Biochemist: The target is glutathione S-transferase from Actinomycetes.

Target sequence: MIFHLALAADWDAAVMAGEYRVSTLGRTLEEEGYIHASANPAQARGVAGRYYGHVTEPLVLLQIDEKRLGCPVRLEVPEGADEAFPHIYGPIPVTAVTAVTPFSV

Starting binder: GMSLEEAVELLKEYLKENGKGEDLYIRARDDFAYFLFLVDDEVVLVIIKDPKEAKEFKKEIEKILQ

The two are predicted to dock like this:
Amino acid sequence: MIFHLALAADWDAAVMAGEYRVSTLGRTLEEEGYIHASANPAQARGVAGRYYGHVTEPLVLLQIDEKRLGCPVRLEVPEGADEAFPHIYGPIPVTAVTAVTPFSV
Amino acid sequence: GMSLEEAVELLKEYLKENGKGEDLYIRARDDFAYFLFLVDDEVVLVIIKDPKEAKEFKKEIEKILQ
């Protein structure tokens, strides 16, 4: 299982569209080349603390079954980071999401 | 496809068996609604795209979860 921190509105749009294509706040899959993910909820909590401090929109944590993805997942160390994060190299089908949990920063 | 009544009954049945836990996510807006839960490693996702039905679903959810 891997995790993705999403705006609730972006997840709503993905449910209607059948797939999720947002990488991080303000950046799309097309812009980044991959969707940023977290290996566990604690890693997602760290991301929220570092980058999401002023986000006022509702957030959700998506739990993703990697076996239901149609694209590669790679563990990579982002520039300037000291730990690896899963990067999803394609859209997330909504059917790959096994749980959605309201998330507060 | 599933009718609004069938969707509401499916959700009520899920709640009777499982309670409201972390495996259930409900989004009830005036323009659309949906719910997602996990049963036996199968994801159940029900989407209500009609605004009239979404409003009715929202009322039903408020009764169920109050």

All structures and binding effects here are computed, not measured.

What happens with D23S and D41G, in binder loops that have no consistent hold on the target?

Structural biologist: Predicted binding is essentially unchanged, so the starting design remains the running best. Binder G41 makes a backbone hydrogen bond to target R68, without evident benefit.

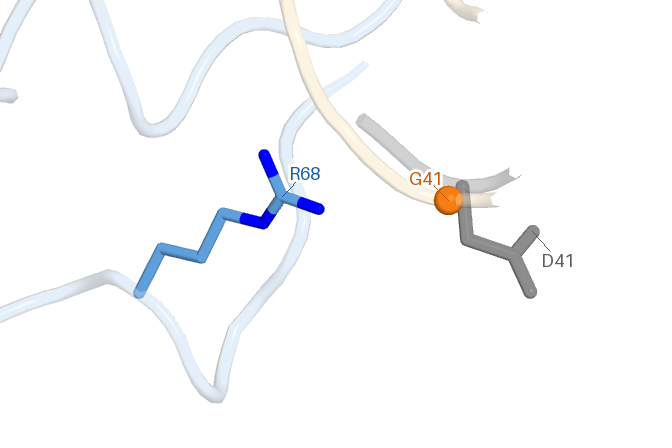
D41G near target R68, with the old side chain in gray, the new one in orange and target residues in blue. In every panel, a dashed line is a polar contact in that particular model; only those that persist from model to model count as bonds in the text.

Biochemist: On the binder's third strand, V43 rests against target T98 and I47 against target V15. How do V43H and I47E fare?

Structural biologist: The modelled interaction gets much weaker. Binder H43 meets target V94 and T95, hydrogen-bonding to the V94 backbone, while binder E47 shifts to target M16. Glutamate is probably a poor replacement beside a hydrophobic valine, though either substitution could be responsible.

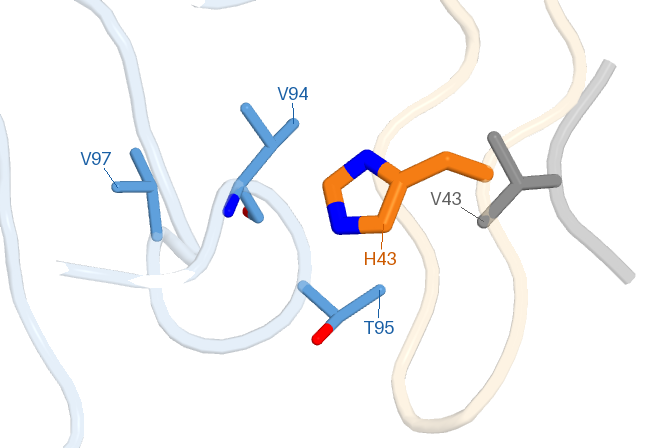
V43H with target V94, T95 and V97, the old binder overlaid on the new pose.

Biochemist: Binder loop residue R29 forms a salt bridge with target D12, and second-strand L36 grazes target W11 and V97 through V100. What about R29W with L36V?

Structural biologist: That variant is a far poorer predicted binder. Its W29 touches target D12 and its V36 touches target V100, but contacts from binder F32, L45 and K49 disappear. Tryptophan cannot balance aspartate's charge, which may contribute.

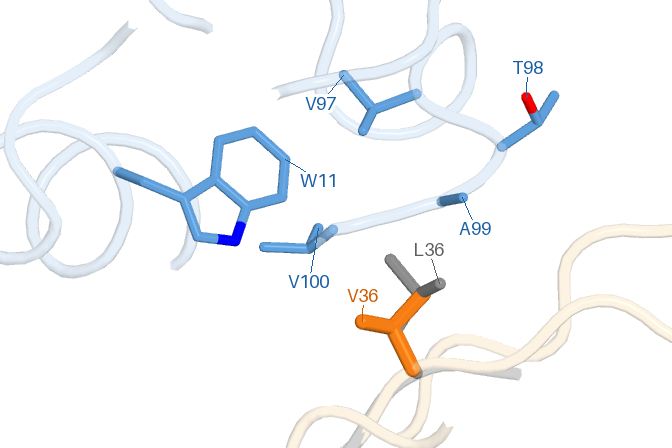
L36V with target W11, V97, T98, A99 and V100.

Biochemist: And R27L with K49E? The binder's first-strand R27 also pairs with target D12, and its loop residue K49 lies against target M16.

Structural biologist: They are predicted to impair binding greatly. Binder L27 still touches target D12, but both arginine salt bridges vanish, and binder E49 leaves target M16. Removing positive charge near an aspartate is a plausible cause.

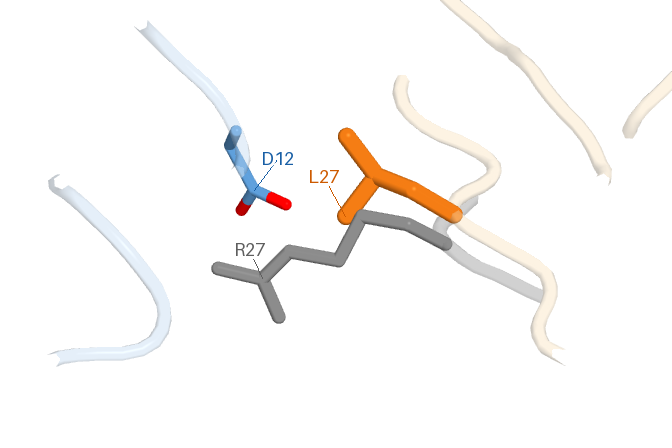
R27L with target D12.

Biochemist: Binder Y25, on the first strand, covers target V60, V100 and P102, while third-strand L45 meets target V15. Suppose we combine Y25F, R27Y and L45V, also changing the arginine at target D12?

Structural biologist: The variant comes out far behind in the prediction, with no reliable docking arrangement. A lost charge, a missing hydroxyl or a shorter hydrophobic side chain could each matter.

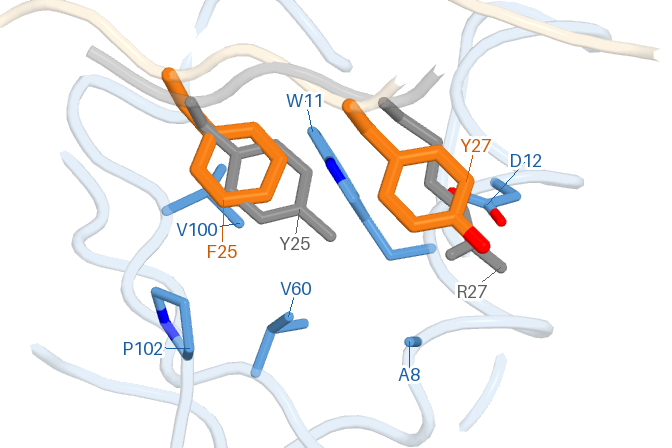
Y25F and R27Y with target A8, W11, D12, V60, V100 and P102.

Biochemist: What of Y25A and V43T, changing the binder's ring over target V100 and its valine against target T98?

Structural biologist: Predicted binding falls sharply, and the binder's placement is uncertain. Alanine covers little of that hydrophobic patch and threonine adds polarity, so less nonpolar burial is a reasonable guess.

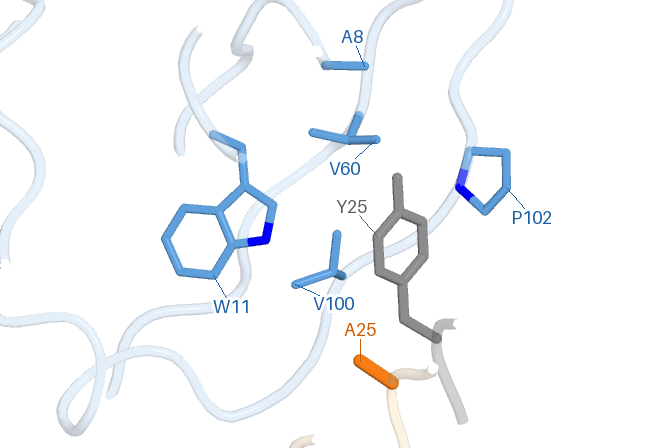
Y25A with target A8, W11, V60, V100 and P102.

Biochemist: How about L36Q, D41G and I61V? Binder L36 only skims the target, while D41 and second-helix I61 make no lasting contact.

Structural biologist: The modelled interaction gets stronger, and this becomes the running best. Binder Q36 hydrogen-bonds to the backbone of target V97, G41 bonds to target R68, and L38 settles against target T98. Binder V61 stays off the interface. Glutamine's amide may satisfy an exposed backbone group as leucine cannot, but no variant isolates it.

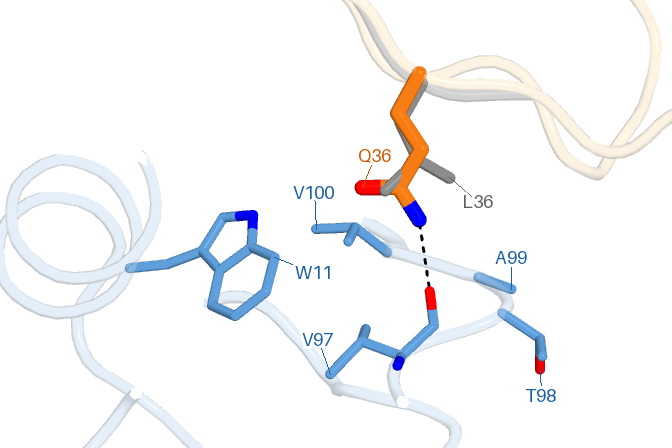
L36Q with target W11, V97, T98, A99 and V100.

Biochemist: From there, what do D23H and K49I do? Binder D23 now brushes target T98, and K49 lies against target M16.

Structural biologist: They are predicted to impair binding severely. The complex is too uncertain for contacts to explain why, although lysine's long, flexible chain may suit this loop better than branched isoleucine.

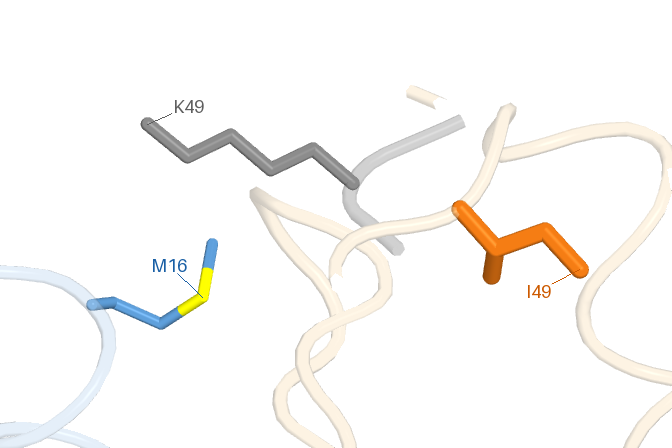
K49I with target M16, the variant overlaid on the earlier pose.

Biochemist: And V43S with I47W, at the binder's contacts with target T98 and V15?

Structural biologist: This is a much poorer predicted binder. Its S43 only grazes target V97 and T98. Its W47 spans target V15 and M16, while its K49 loses target M16. Serine may be too small, or tryptophan may crowd its neighbour.

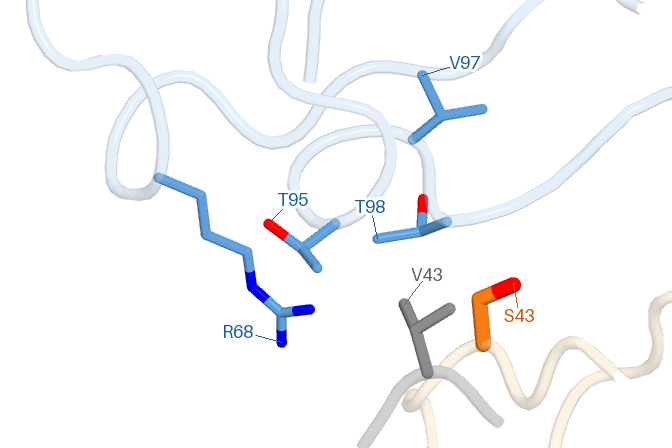
V43S with target R68, T95, V97 and T98.

Biochemist: What if R27Y and I47P replace the binder residues facing target D12 and V15?

Structural biologist: The variant falls far behind in the prediction and has no dependable binding position. Tyrosine lacks arginine's charge, and proline, having no backbone NH, could disrupt the third strand.

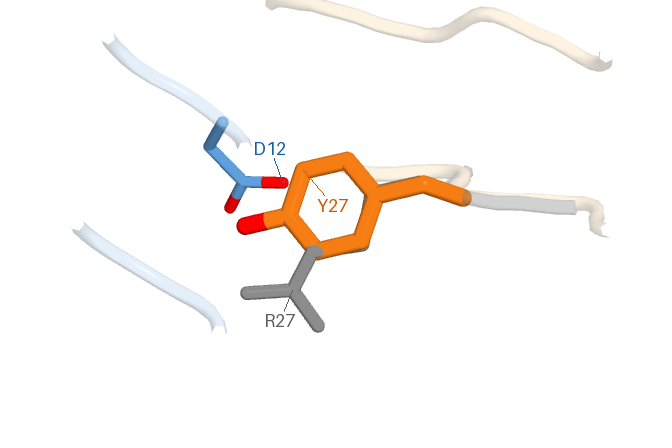
R27Y with target D12, the variant overlaid on the earlier pose.

Biochemist: Binder Y34, on the second strand, touches target W11, D12 and V15 and hydrogen-bonds to D12. What about Y34P with R27Y, changing another partner of that aspartate?

Structural biologist: Again the modelled interaction gets far weaker, with the orientation unresolved. The pair removes groups that complement target D12, and proline may distort the sheet.

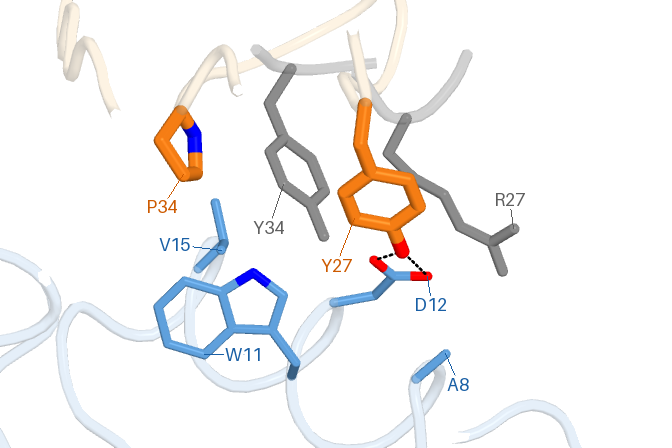
R27Y and Y34P with target A8, W11, D12 and V15.

Biochemist: How do A7K, F32Y and G41D compare? The binder's first-helix A7 is off the interface, its loop residue F32 touches target D12 and M16, and G41 bonds to target R68.

Structural biologist: They come out level in the prediction and are not kept. Binder Y32 preserves the ring contacts and adds a hydrogen bond to target D12. Binder D41 retains the backbone bond, so that bond does not require glycine.

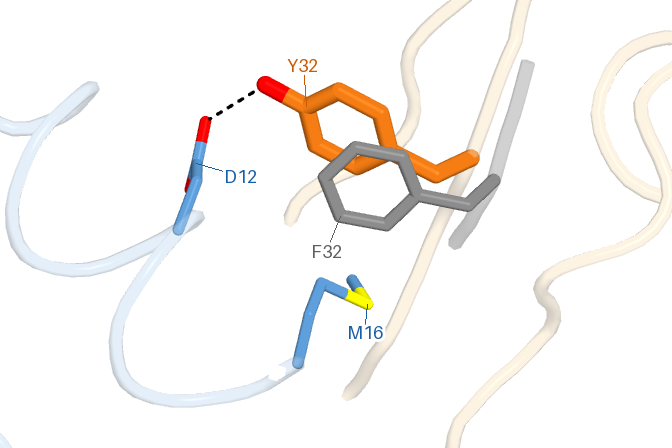
F32Y with target D12 and M16.

Biochemist: And D23S with V39E? Binder D23 brushes target T98, while second-strand V39 has no regular partner on the target.

Structural biologist: This is a better predicted binder and the new running best. Its S23 skims target T98 and A99, its E39 stays clear, and its Q36 gains a hydrogen bond to target W11. Neither substituted residue's contacts explain the gain, and D23S was earlier part of a neutral variant.

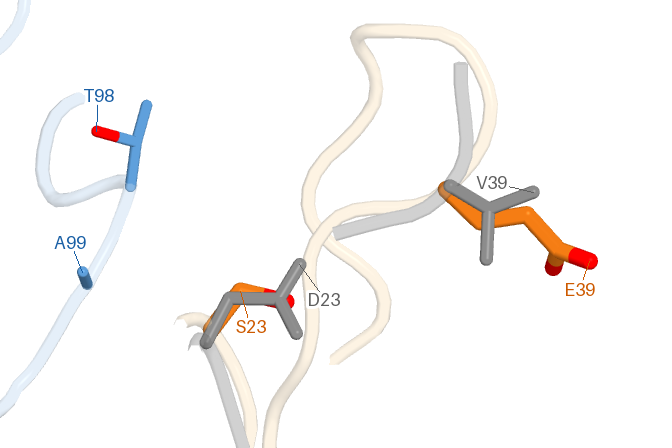
D23S and V39E with target T98 and A99.

Biochemist: What about L15I, D31K and A33G, in the binder's first helix, a loop and the second strand? None of the original residues holds the target.

Structural biologist: The modelled interaction gets much weaker, and no trustworthy complex emerges. Contacts offer no explanation, though glycine might loosen the strand carrying binder Y34.

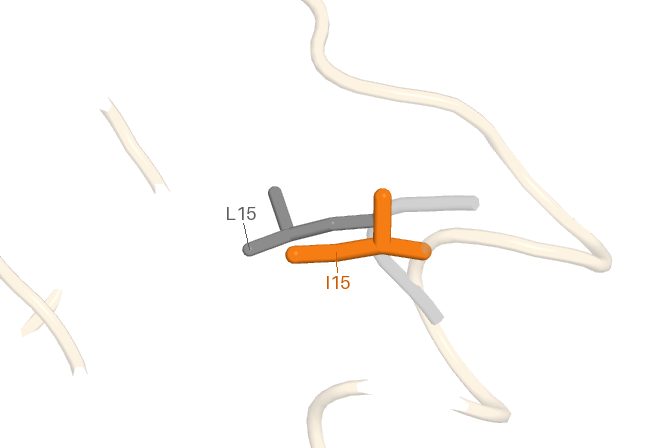
L15I, with the variant overlaid on the earlier pose and no target residue close enough to draw.

Biochemist: Binder loop residue L24 grazes target V100, and V43 now sits against target T95 and T98. How do L24F and V43I do?

Structural biologist: They are predicted to impair binding. Binder F24 still only grazes, and I43 keeps target T98 but loses T95. Binder Q36 loses its bond to target V97, and L38 leaves target T98. Extra bulk may nudge the sheet out of position.

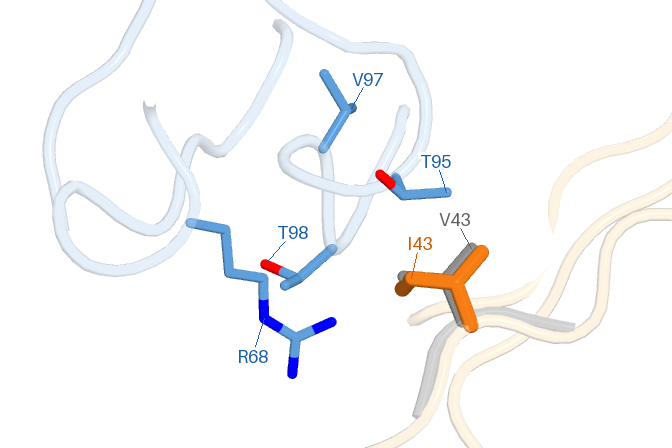
V43I with target R68, T95, V97 and T98.

Biochemist: And K16E, S23Y and E62K? Binder S23 skims target T98 and A99, while the other two are helix residues off the interface.

Structural biologist: Predicted binding holds about steady, and the running best stays. Binder Y23 leans on target A99, while Q36 loses its bond to target W11. These changes may offset each other, or both may matter little.

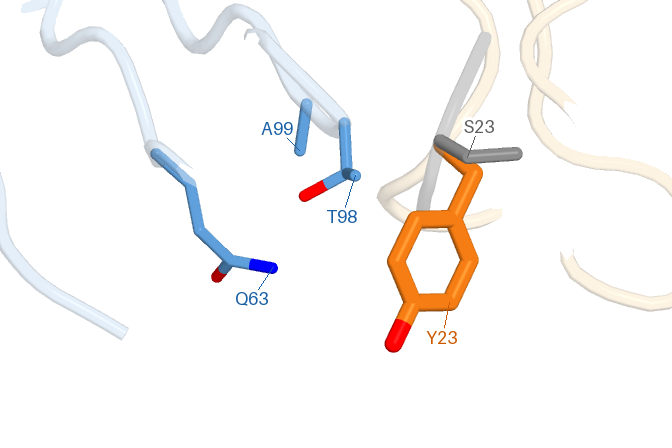
S23Y with target Q63, T98 and A99.

Biochemist: What about E22R, V43E and I47L? Binder loop residue E22 brushes target A99, V43 meets target T95 and T98, and I47 meets target V15.

Structural biologist: The variant comes out far behind in the prediction. Binder R22 loses contact, E43 only skims target R68, V97 and T98, and L47 moves to target M16. Binder Q36 also releases target V97. The third strand probably needs the fit of its original branched side chains.

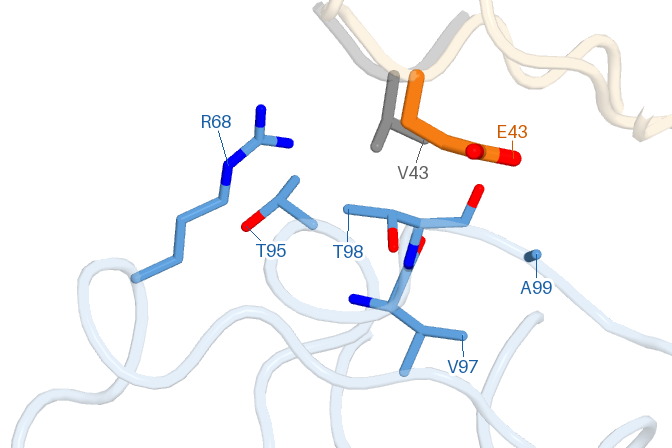
V43E with target R68, T95, V97, T98 and A99.

Biochemist: And Y34E, G41N and E42Q? Binder Y34 touches target W11, D12 and V15, G41 bonds to target R68, and third-strand E42 grazes that arginine.

Structural biologist: It is a far poorer predicted binder, with no credible placement. Replacing a ring with a negative charge beside target D12 is the likeliest cause, though the other substitutions may contribute.

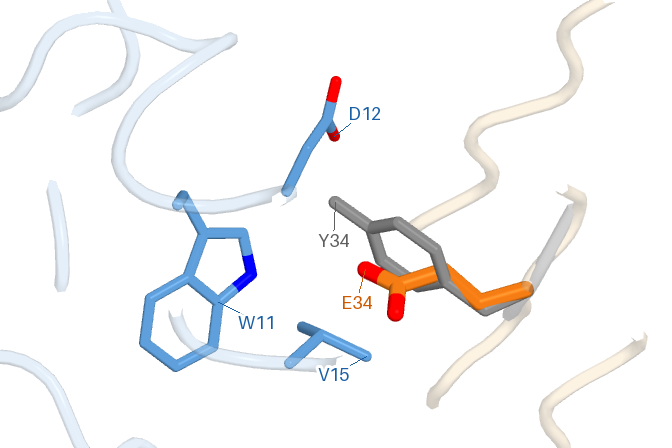
Y34E with target W11, D12 and V15, the variant overlaid on the earlier pose.

Biochemist: Which design is best overall, and what does this target want?

Structural biologist: The best predicted binder carries D23S, L36Q, V39E, D41G and I61V, and its interface is modelled with confidence.

Final binder: GMSLEEAVELLKEYLKENGKGESLYIRARDDFAYFQFLEDGEVVLVIIKDPKEAKEFKKEVEKILQ

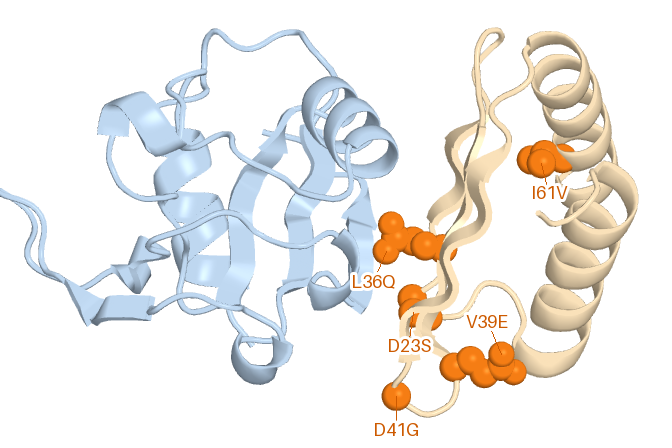
The whole final complex, with the target in pale blue, the binder in pale orange and side chains that differ from the start as orange spheres.

Structural biologist: The predictions favor surrounding target D12 with positive charge and a hydrogen-bond donor, supplied by binder R27, R29 and Y34. They favor aromatic rings at binder 25, over target V60, V100 and P102, and at 34, against target W11 and V15. Phenylalanine or tyrosine serves at binder 32.

Target V15 appears to want aliphatic partners, binder L45 and I47, with binder K49 alongside target M16. Compact binder V43 fits target T95 and T98, supported by L38. Binder Q36 offers an amide to target W11 and the V97 backbone, while binder 41 reaches target R68 through its backbone.

The predictions argue against removing those arginines, putting acid near target D12 or V15, resizing or polarizing binder V43, and placing proline or glycine within the strands. Since substitutions always came in combination, these single-position preferences remain inferences.